The nanobody covers a mostly polar patch of thiol peroxidase, where acidic residues and serines sit beside lysines and a few greasy side chains. Everything said here about structure and binding is a computed prediction, plausible but not tested at the bench.

Target, thiol peroxidase: MKKISLLSLFLFGIMSYNSTFAQERVITRGVEVSTNGYMPEVGVMAPDFSATDKGMNEVSLSSFKGKKVVLNIFPSLDTPTCALSVRHFNADAASLENTVVLCVSKDLPFAQSRFCSTEGLDRVIPLSVFRSEDFEKNYGLVITEGPMRGLTTRAVIVIDETGKIIYRQLVKNVSEEPDYQKALERLK
Starting nanobody: QVQLVESGGGLVQAGDSLRLSCAASGRTSSIYAMAWFRQAPGKEREFVAAILLRYNVTYYADSVRGRFTISKDNAKNTVNLRMNSLKSEDTAIYYCAASVRRRFSRHDPEEEYDYWGQGTQVTVSS

Here is the predicted structure of the unmutated complex.
């Protein structure tokens, strides 16, 4: 094992002394900030969580077992990120056989009906994790510092019919879009 | 506060098609999911198909996948089960069920459904 005396790096190309990161690092508006943990790895079972839909119903990830599930995770439904590409991705993914898209953010459920990237798309389901303790605890995607703290970062997770994660992308710069084409390739 | 009435049952030959309908009345806006279950003589009632009404997400038991289709008709507050390629094993009383639960975790247990219809007989002769 390589040892770095005063640097204490460990593993992994790991970080400077200033911090031992047990969390993801992302860029928000030009500033690097931490999340509250690590995103689950490809190959593990997706941790279950409850989220709230626009009717104030609690819906668990496990209720979609048997479907391919896309978690499309982003800071807010109300940002000007109702880009045509996001809407096209949600539509393309949801049109695949046996596939649903869960659009996950910390928005309150009341905002979900306004989000145009899900408008008119069956099997594209906006879900709020504003009070989901299991999502926050187990997904490591909540920003912990700066003006965006408390919101989720931007990520895509693809889950197969058995509940196993088969693709993930943490978007390093939160203002950039995920590689939607690569996620679509894994759904096929 | 929700009433469910099934219709469309009957006697058919193996290989035939049949369409069941479930009409919901009462506080139907509170319904999150609807499902079909069936009970053959001497057996436990088993899950057949379900639909999440708001999202049009459907589920099927393995024994009916590819042969049965569940769908909704929002204008009539009905849910339909189109049953193709019927087999003698499909003979059962078919029950419509509805969930108004604010915590809907799974689609297939009977315990997730709050309201039930009286059932309609489907008999498939060889």
């Amino acid at each position: 094992m390589k040892k770095i005396s005063l640097l204490s790096l460990f593993l992994f190309g790991i970080m400077s002394y200033n911090s031992t990161f047990a969390q993801e690092r992302v860029i928000t508006r030009g500033v690097e900030v931490s999340t509250n943990g690590y995103m689950p790895e490809v190959g593990v079972m997706a941790p279950d969580f409850s989220a709230t839909d626009k009717g104030m119903n609690e819906v668990s990830l496990s209720s979609f077992k048997g479907k391919k599930v896309v978690l499309n995770i982003f800071p807010s439904l109300d940002t000007p990120t109702c880009a045509l590409s996001v809407r096209h991705f949600n539509a393309d993914a949801a049109s695949l056989e046996n596939t649903v898209v869960l659009c996950v953010s910390k928005d309150l459920p009341f905002a979900q009906s306004r989000f145009c990237s899900t408008e008119g798309l069956d099997r594209v389901i906006p879900l709020s994790v504003f009070r989901s303790e299991d999502f926050e605890k187990n997904y490591g995607l909540v920003i912990t510092e700066g003006p965006m703290r408390g919101l989720t970062t931007r990520a895509v997770i693809v889950i197969d019919e058995t509940g196993k994660i088969i693709y993930r992308q943490l978007v390093k710069n939160v203002s950039e879009e995920p590689d939607y084409q690569k996620a679509l390739e894994r759904l096929k | 506060q929700v009433q469910l009435v099934e219709s469309g049952g009957g006697l058919v030959q193996a290989g035939d098609s049949l369409r069941l309908s479930c009409a919901a009345s009462g506080r139907t806006s509170s319904i999150y999911a609807m499902a079909w279950f069936r009970q053959a003589p001497g057996k436990e009632r088993e899950f057949v198909a379900a639909i999440l009404l708001r999202y049009n997400v459907t589920y099927y038991a393995d024994s009916v996948r590819g042969r049965f289709t569940i769908s909704k008709d929002n204008a009539k507050n009905t849910v339909n089960l189109r049953m193709n390629s019927l087999k003698s094993e499909d003979t059962a009383i078919y029950y419509c069920a509805a969930s108004v639960r604010r915590r809907f975790s799974r689609h297939d247990p009977e315990e997730e459904y709050d309201y039930w219809g009286q059932g309609t007989q489907v008999t498939v002769s060889s």

Residues are numbered in sequence along each chain, not by an antibody scheme. On the target, D53, N57, E58, V59, S60 and V100 lie in strands, as does I125; S62, S63 and F64 are helical, and K54, K65 and K67 sit in loops. In the starting model, the binder's CDR2 does much of the work: R54 forms a salt bridge with target D53, Y55 hydrogen-bonds to D53 and packs against I125, and Y59 packs on K67. From CDR3, R102 and S105 make backbone-to-backbone hydrogen bonds with E58 and S63. Each step below alters the reference, the best design so far, and a step that improves it becomes the new reference.

Would Y55E in CDR2 together with R106H in CDR3 disrupt binding to the target?

Result: Yes, binding is predicted to be disrupted, and the reference stays as it is. Y55 starts with a hydrogen bond to D53 and packing on D53 and I125, while R106 has no lasting contact with the target. The model cannot place either new side chain with confidence. A likely problem is that E55 brings negative charge towards the acidic D53, though the two swaps are not separated.

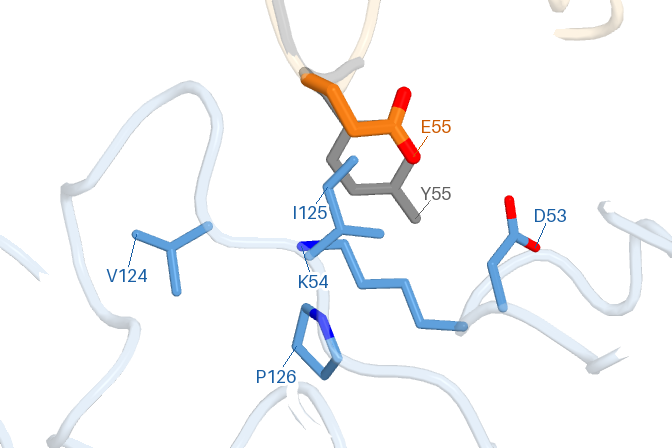
Y55E, with the variant laid onto the earlier design's pose and target residues D53, K54, V124, I125 and P126 drawn; the old side chain is gray, the new one orange and the target blue. Dashes in these pictures mark polar contacts in a single prediction; the discussion ignores those that don't recur across predictions.

What is the net effect on binding when the reference is altered to give the R103W, F104T variant, both in CDR3?

Result: A net gain in predicted binding, so both swaps join the reference. The new residues themselves explain little: R103 and F104 only graze E58, S60 and S63 beforehand, and W103 and T104 touch S63 and S62 just as lightly. The binder shifts, however. Y32 now hydrogen-bonds to S63, R54 to the backbone of E58, and R102 packs on V59, while N56 loses its packing on D122. The gain may come from this resettling.

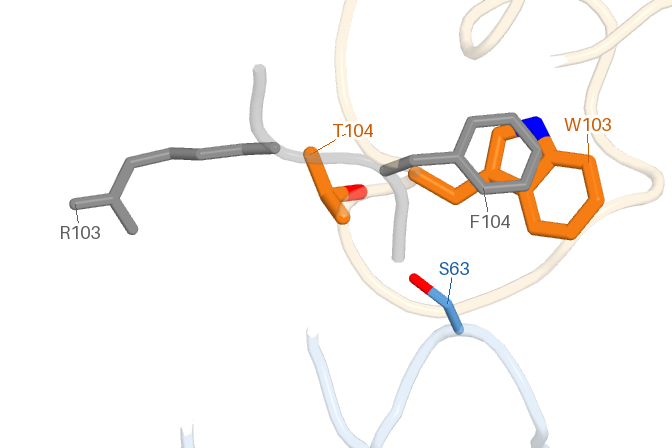
R103W and F104T, with the old binder laid onto the new pose and target residue S63 drawn.

Is binding to the target worse or better with R54H and Y59W in CDR2 plus R102E in CDR3?

Result: Worse, by the model's estimate, and the reference is kept. H54 gives up R54's salt bridge with D53 and merely brushes N57. W59 adds packing on F64 and trades a hydrogen bond to the backbone of S63 for one to that of K65. E102 still reaches V59, S60 and S63, but no longer packs on E58. Reversing the charge at 102 beside acidic E58 probably hurts, although three swaps share the result.

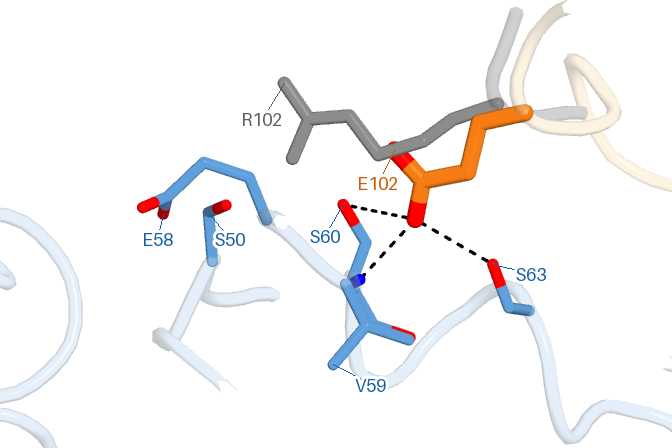
R102E, with target residues S50, E58, V59, S60 and S63 drawn.

Would the CDR3 swaps R101S, W103R and T104F disrupt binding to the target?

Result: Yes, a loss of binding is predicted, and the reference does not change. Position 101 has no lasting contact before or after. R103 gains hydrogen bonds to S50 and S60, and F104 grazes S62 and S63. Meanwhile R54 loses its bond to the backbone of E58, and R102 loses its packing on V59 and its bond to S60. The new polar contacts apparently do not repay those losses; which swap matters most is unclear.

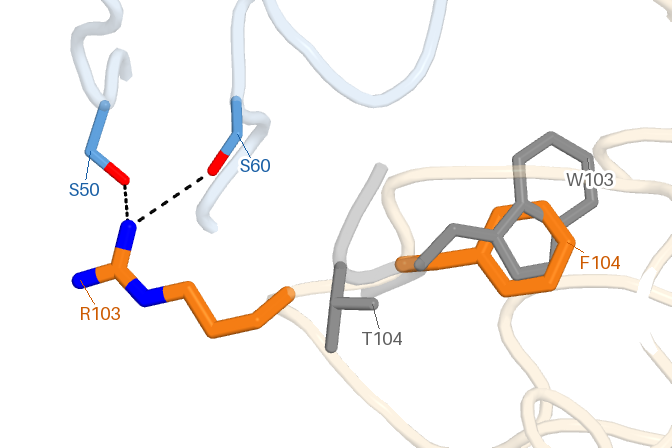
W103R and T104F, with the old binder laid onto the new pose and target residues S50 and S60 drawn.

What is the net effect on binding when the reference is altered to give the Y32V, Y59W, R106G variant, changing CDR1, CDR2 and CDR3 in turn?

Result: A net gain, according to the prediction, and all three swaps are carried forward. V32 exchanges Y32's hydrogen bond to S63 for packing on N57. W59 keeps the bond to the backbone of S63 and the packing on K67, and adds packing on F64. Position 106 touches nothing steadily either way. The larger aromatic face of W59 plausibly helps against F64, but it arrives with two other swaps. The shifted pose also leaves R54 close to K54, a like charge.

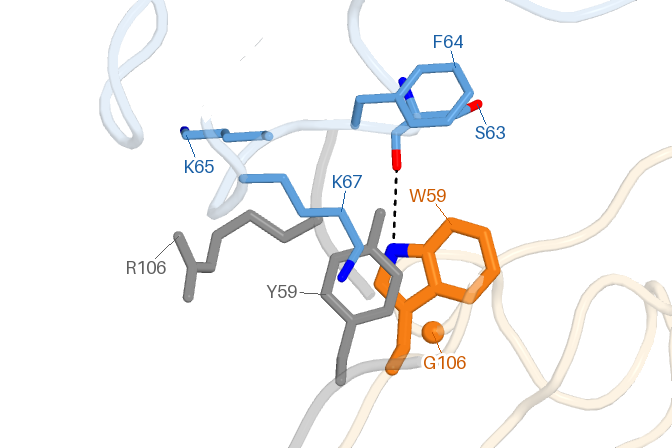
Y59W and R106G, with target residues S63, F64, K65 and K67 drawn.

Is binding to the target worse or better with Y55S, a lone swap in CDR2?

Result: Worse, the model predicts, so Y55 remains in the reference. Y55 hydrogen-bonds to D53, packs on I125 and shares a backbone-to-backbone hydrogen bond with R123. S55 has none of these; the binder sits differently and the serine just grazes A91. Because nothing else changes, the loss belongs to this swap. Serine is probably too small to replace the tyrosine ring.

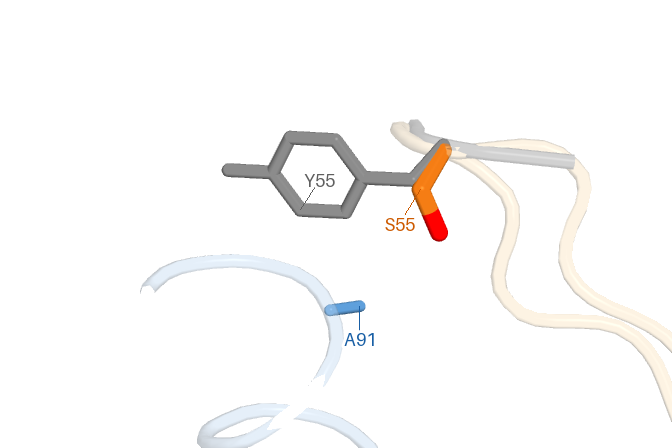
Y55S, with the old binder laid onto the new pose and target residue A91 drawn.

Would R54S and W59Y in CDR2, combined with W103R in CDR3, disrupt binding to the target?

Result: Yes, and severely, in the model's ranking; the reference stands. S54 loses the salt bridge with D53, though also the closeness to K54. Y59 keeps its bond to the backbone of S63 and packing on K67 but gives up F64. W103, by now packed on V59, F64 and I125, becomes an arginine that only skims S60 and S63. Extra packing by Y55 and V57 on F64 does not rescue the design. Charged arginine is likely a poor substitute for tryptophan on this greasy patch, though the swaps are not told apart.

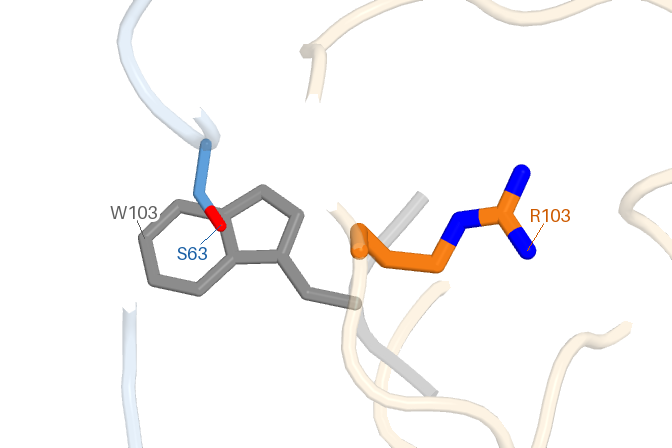
W103R, with the old binder laid onto the new pose and target residue S63 drawn.

What is the net effect on binding when the reference is altered to give the L52N, Y55E, S105D variant, with two changes in CDR2 and one in CDR3?

Result: A large net loss in predicted binding, leaving the reference as before. L52 only grazes I125, Y55 holds D53, R123 and I125, and S105 packs on S63. None of the three replacements can be placed with confidence. E55 again sets a negative charge where the binder meets D53, a probable handicap, but L52N and S105D may contribute too.

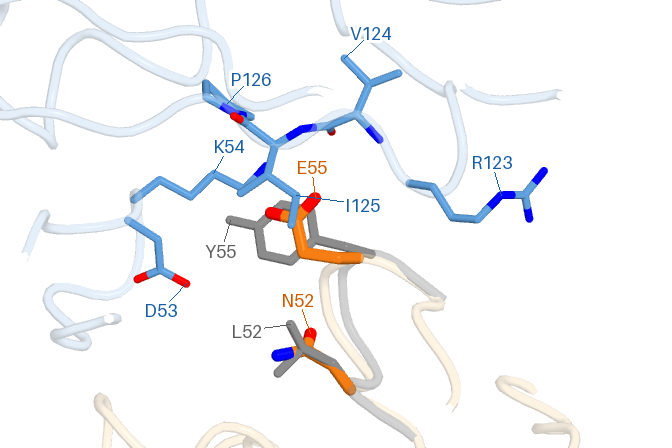
Y55E and L52N, with the variant laid onto the earlier design's pose and target residues D53, K54, R123, V124, I125 and P126 drawn.

Is binding to the target worse or better with L52I, a single CDR2 swap between two greasy residues?

Result: Better, as predicted, and I52 enters the reference. Residue 52 itself loses even its light touch on I125. The gains appear in CDR3: R101 and W103 form backbone-to-backbone hydrogen bonds with E58, and R102 packs on E58. In exchange, R54 loses its salt bridge with D53, and Y55 and V57 lose contacts with R123. The swap earns the credit, but its own contacts do not show how it works.

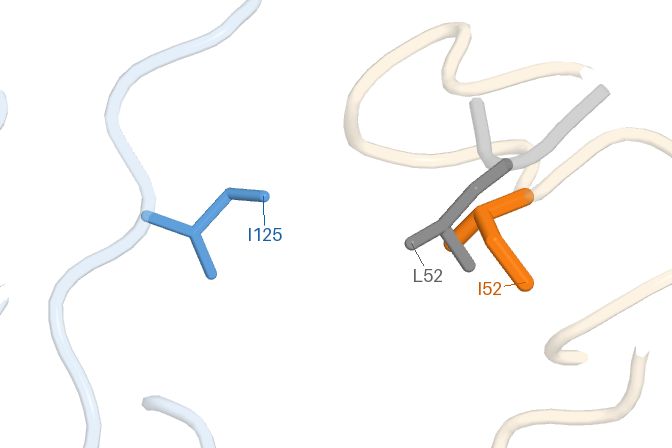
L52I, with target residue I125 drawn.

Would R54S in CDR2 with R102K and W103R in CDR3 disrupt binding to the target?

Result: Yes, a heavy loss of binding is expected, and the reference is unchanged. R54 now offers only its closeness to K54. R102 packs on E58 and forms a salt bridge with it, while W103 bonds to D53 and E58 and packs on V59, F64 and I125. No new side chain is placed confidently. Losing the tryptophan's broad greasy surface is a reasonable suspect; K102 at least keeps the positive charge.

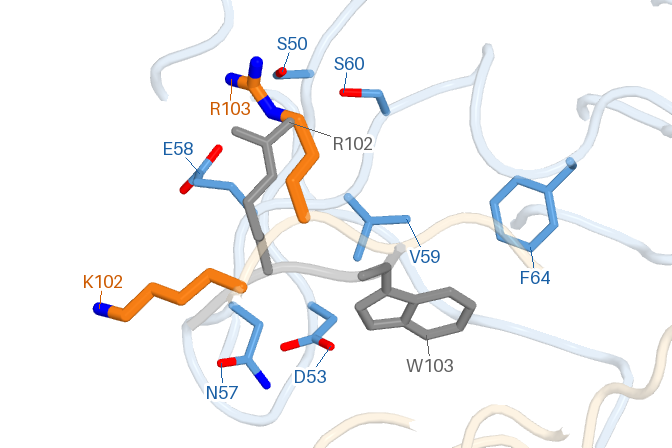
W103R and R102K, with target residues S50, D53, N57, E58, V59, S60 and F64 drawn.

What is the net effect on binding when the reference is altered to give the Y55E, V57I, D108I variant, two swaps in CDR2 and one in CDR3?

Result: A large net loss, by prediction, so none of the swaps is kept. Y55 packs on I125, V57 packs on K67, and D108 hydrogen-bonds to S63. The replacements have no reliable placement. I108 cannot make its predecessor's side-chain hydrogen bond, which may be part of the trouble, but the combined test leaves the shares unknown.

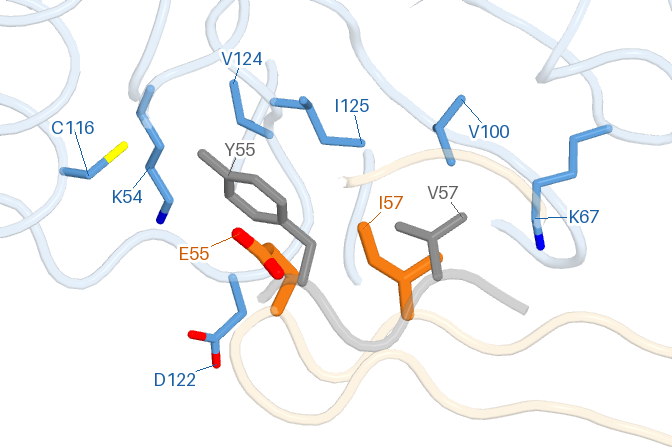
Y55E and V57I, with target residues K54, K67, V100, C116, D122, V124 and I125 drawn.

Is binding to the target worse or better with V32P in CDR1 and R101K and S105Q in CDR3?

Result: Far worse in the model, and the reference holds. P32 loses V32's packing on N57, and K101 loses the backbone-to-backbone bond with E58. Q105 merely skims S62 and S63, where S105 had bonded to the backbone of S63. W59 and W103 each lose a hydrogen bond as well. Glutamine's extra bulk may fit badly at 105, but the three effects are entangled.

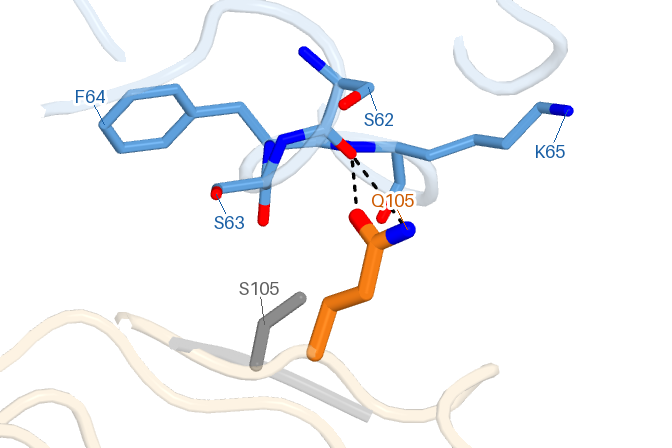
S105Q, with target residues S62, S63, F64 and K65 drawn.

Would the CDR3 pair R101N and S105T disrupt binding to the target?

Result: No, predicted binding looks about the same, and the reference is not replaced. N101 keeps the backbone-to-backbone hydrogen bond with E58. T105 keeps the bond to the backbone of S63 and also packs on S63. W59 moves its hydrogen bond from the backbone of S63 to that of K65. Threonine retains serine's hydroxyl, which probably explains why 105 tolerates it.

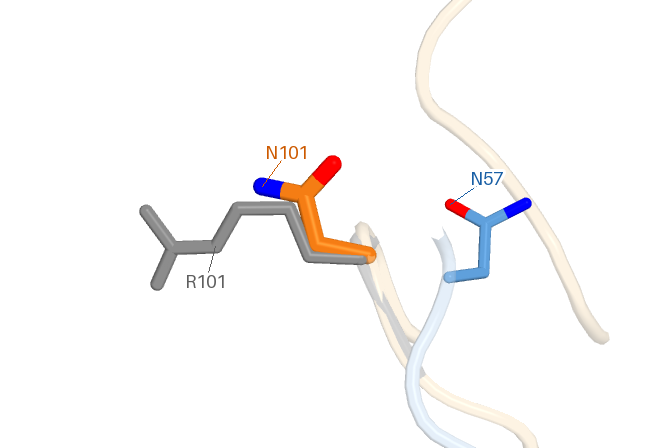
R101N, with target residue N57 drawn.

What is the net effect on binding when the reference is altered to give the V32S, W59V, H107Y variant, with one swap in each CDR?

Result: A large net loss of binding is predicted, and the reference stays put. V32 packs on N57, W59 packs on F64 and K67 and bonds to the backbone of S63, and H107 packs on K65 and bonds to its backbone. None of the new residues is confidently placed. V59 lacks both an aromatic ring and a side-chain hydrogen-bonding group, a likely weakness, though not an isolated one.

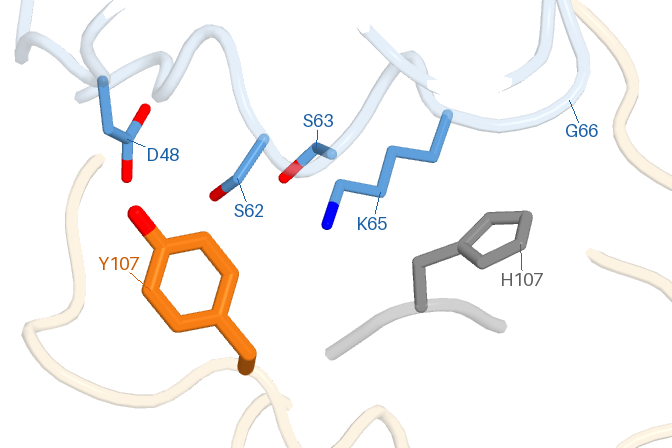
H107Y, with the variant laid onto the earlier design's pose and target residues D48, S62, S63, K65 and G66 drawn.

Is binding to the target worse or better with R54A in CDR2 plus R101N and P109D in CDR3?

Result: Better, on the model's evidence, and the three swaps become part of the reference. A54 makes no steady contact, but it removes the positive charge sitting near K54, which is plausibly a relief now that R54's salt bridge with D53 is gone. N101 keeps the backbone bond with E58, and position 109 touches nothing steadily before or after. Elsewhere, I52 packs on F64 and Y55 regains its hydrogen bond to D53. The share owed to each swap is unknown.

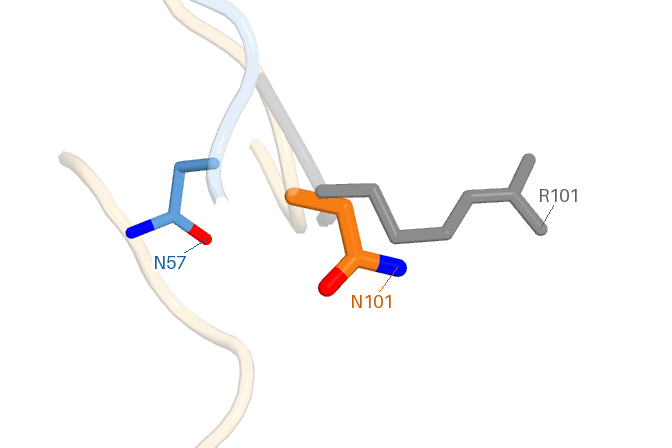
R101N, with target residue N57 drawn.

Would Y55I and V57I, both in CDR2, disrupt binding to the target?

Result: Yes, binding is predicted to be badly disrupted, and the reference survives intact. I55 still packs on I125 but loses the hydrogen bond to D53 and the packing on K54. I57 packs on V100 just as V57 does. Further away, I52 loses F64, while N101 and R102 lose their contacts with E58. Isoleucine has no polar group with which to bond D53, a probable part of the cost.

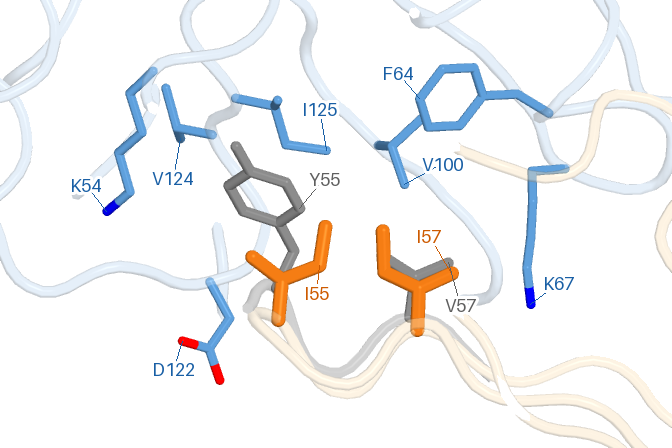
Y55I and V57I, with target residues K54, F64, K67, V100, D122, V124 and I125 drawn.

The best design overall is therefore the one that gained R54A, R101N and P109D, and it is predicted to bind far better than the start.

Final nanobody: QVQLVESGGGLVQAGDSLRLSCAASGRTSSIVAMAWFRQAPGKEREFVAAIILAYNVTWYADSVRGRFTISKDNAKNTVNLRMNSLKSEDTAIYYCAASVNRWTSGHDDEEEYDYWGQGTQVTVSS

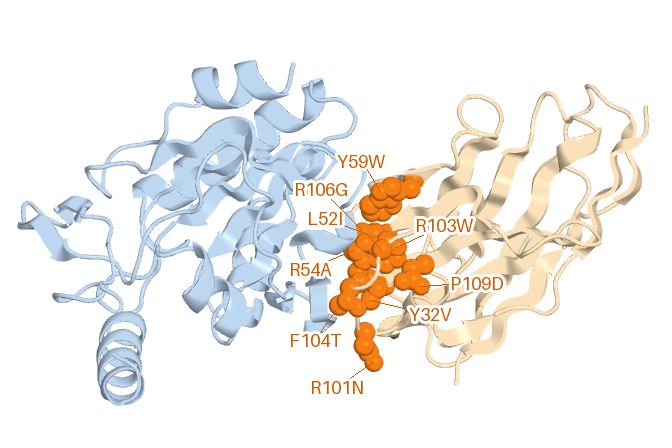
The whole final complex, with the target pale blue, the binder pale orange and the side chains that differ from the start shown as orange spheres.

What does this target want from a binder? The predictions favor a tyrosine at 55, able to bond D53 and pack on I125. Serine alone weakens the design, and glutamate and isoleucine appear only in losing combinations. They also favor broad aromatics: tryptophan at 59 against F64 and K67, and tryptophan at 103 near E58 and S63. Arginine at 103 loses each time it replaces tryptophan, though always in company.

At 52, isoleucine beats leucine in a clean test. At 54, alanine suits the final setting, where an arginine would sit near K54 without its salt bridge. At 102, a positive arginine beside E58 looks sensible; glutamate and lysine both fall in mixed sets. Position 105 seems to want a small hydroxyl residue, serine or threonine, and 101 accepts asparagine because its backbone makes the contact. D108, which ends in a salt bridge with K65, is best left alone. Valine at 32 and 57 remains the safer choice, but no swap there was tested by itself.

The things to avoid, then, are negative charge near D53 and E58, positive charge crowding K54, and the loss of aromatic surface at 55, 59 or 103.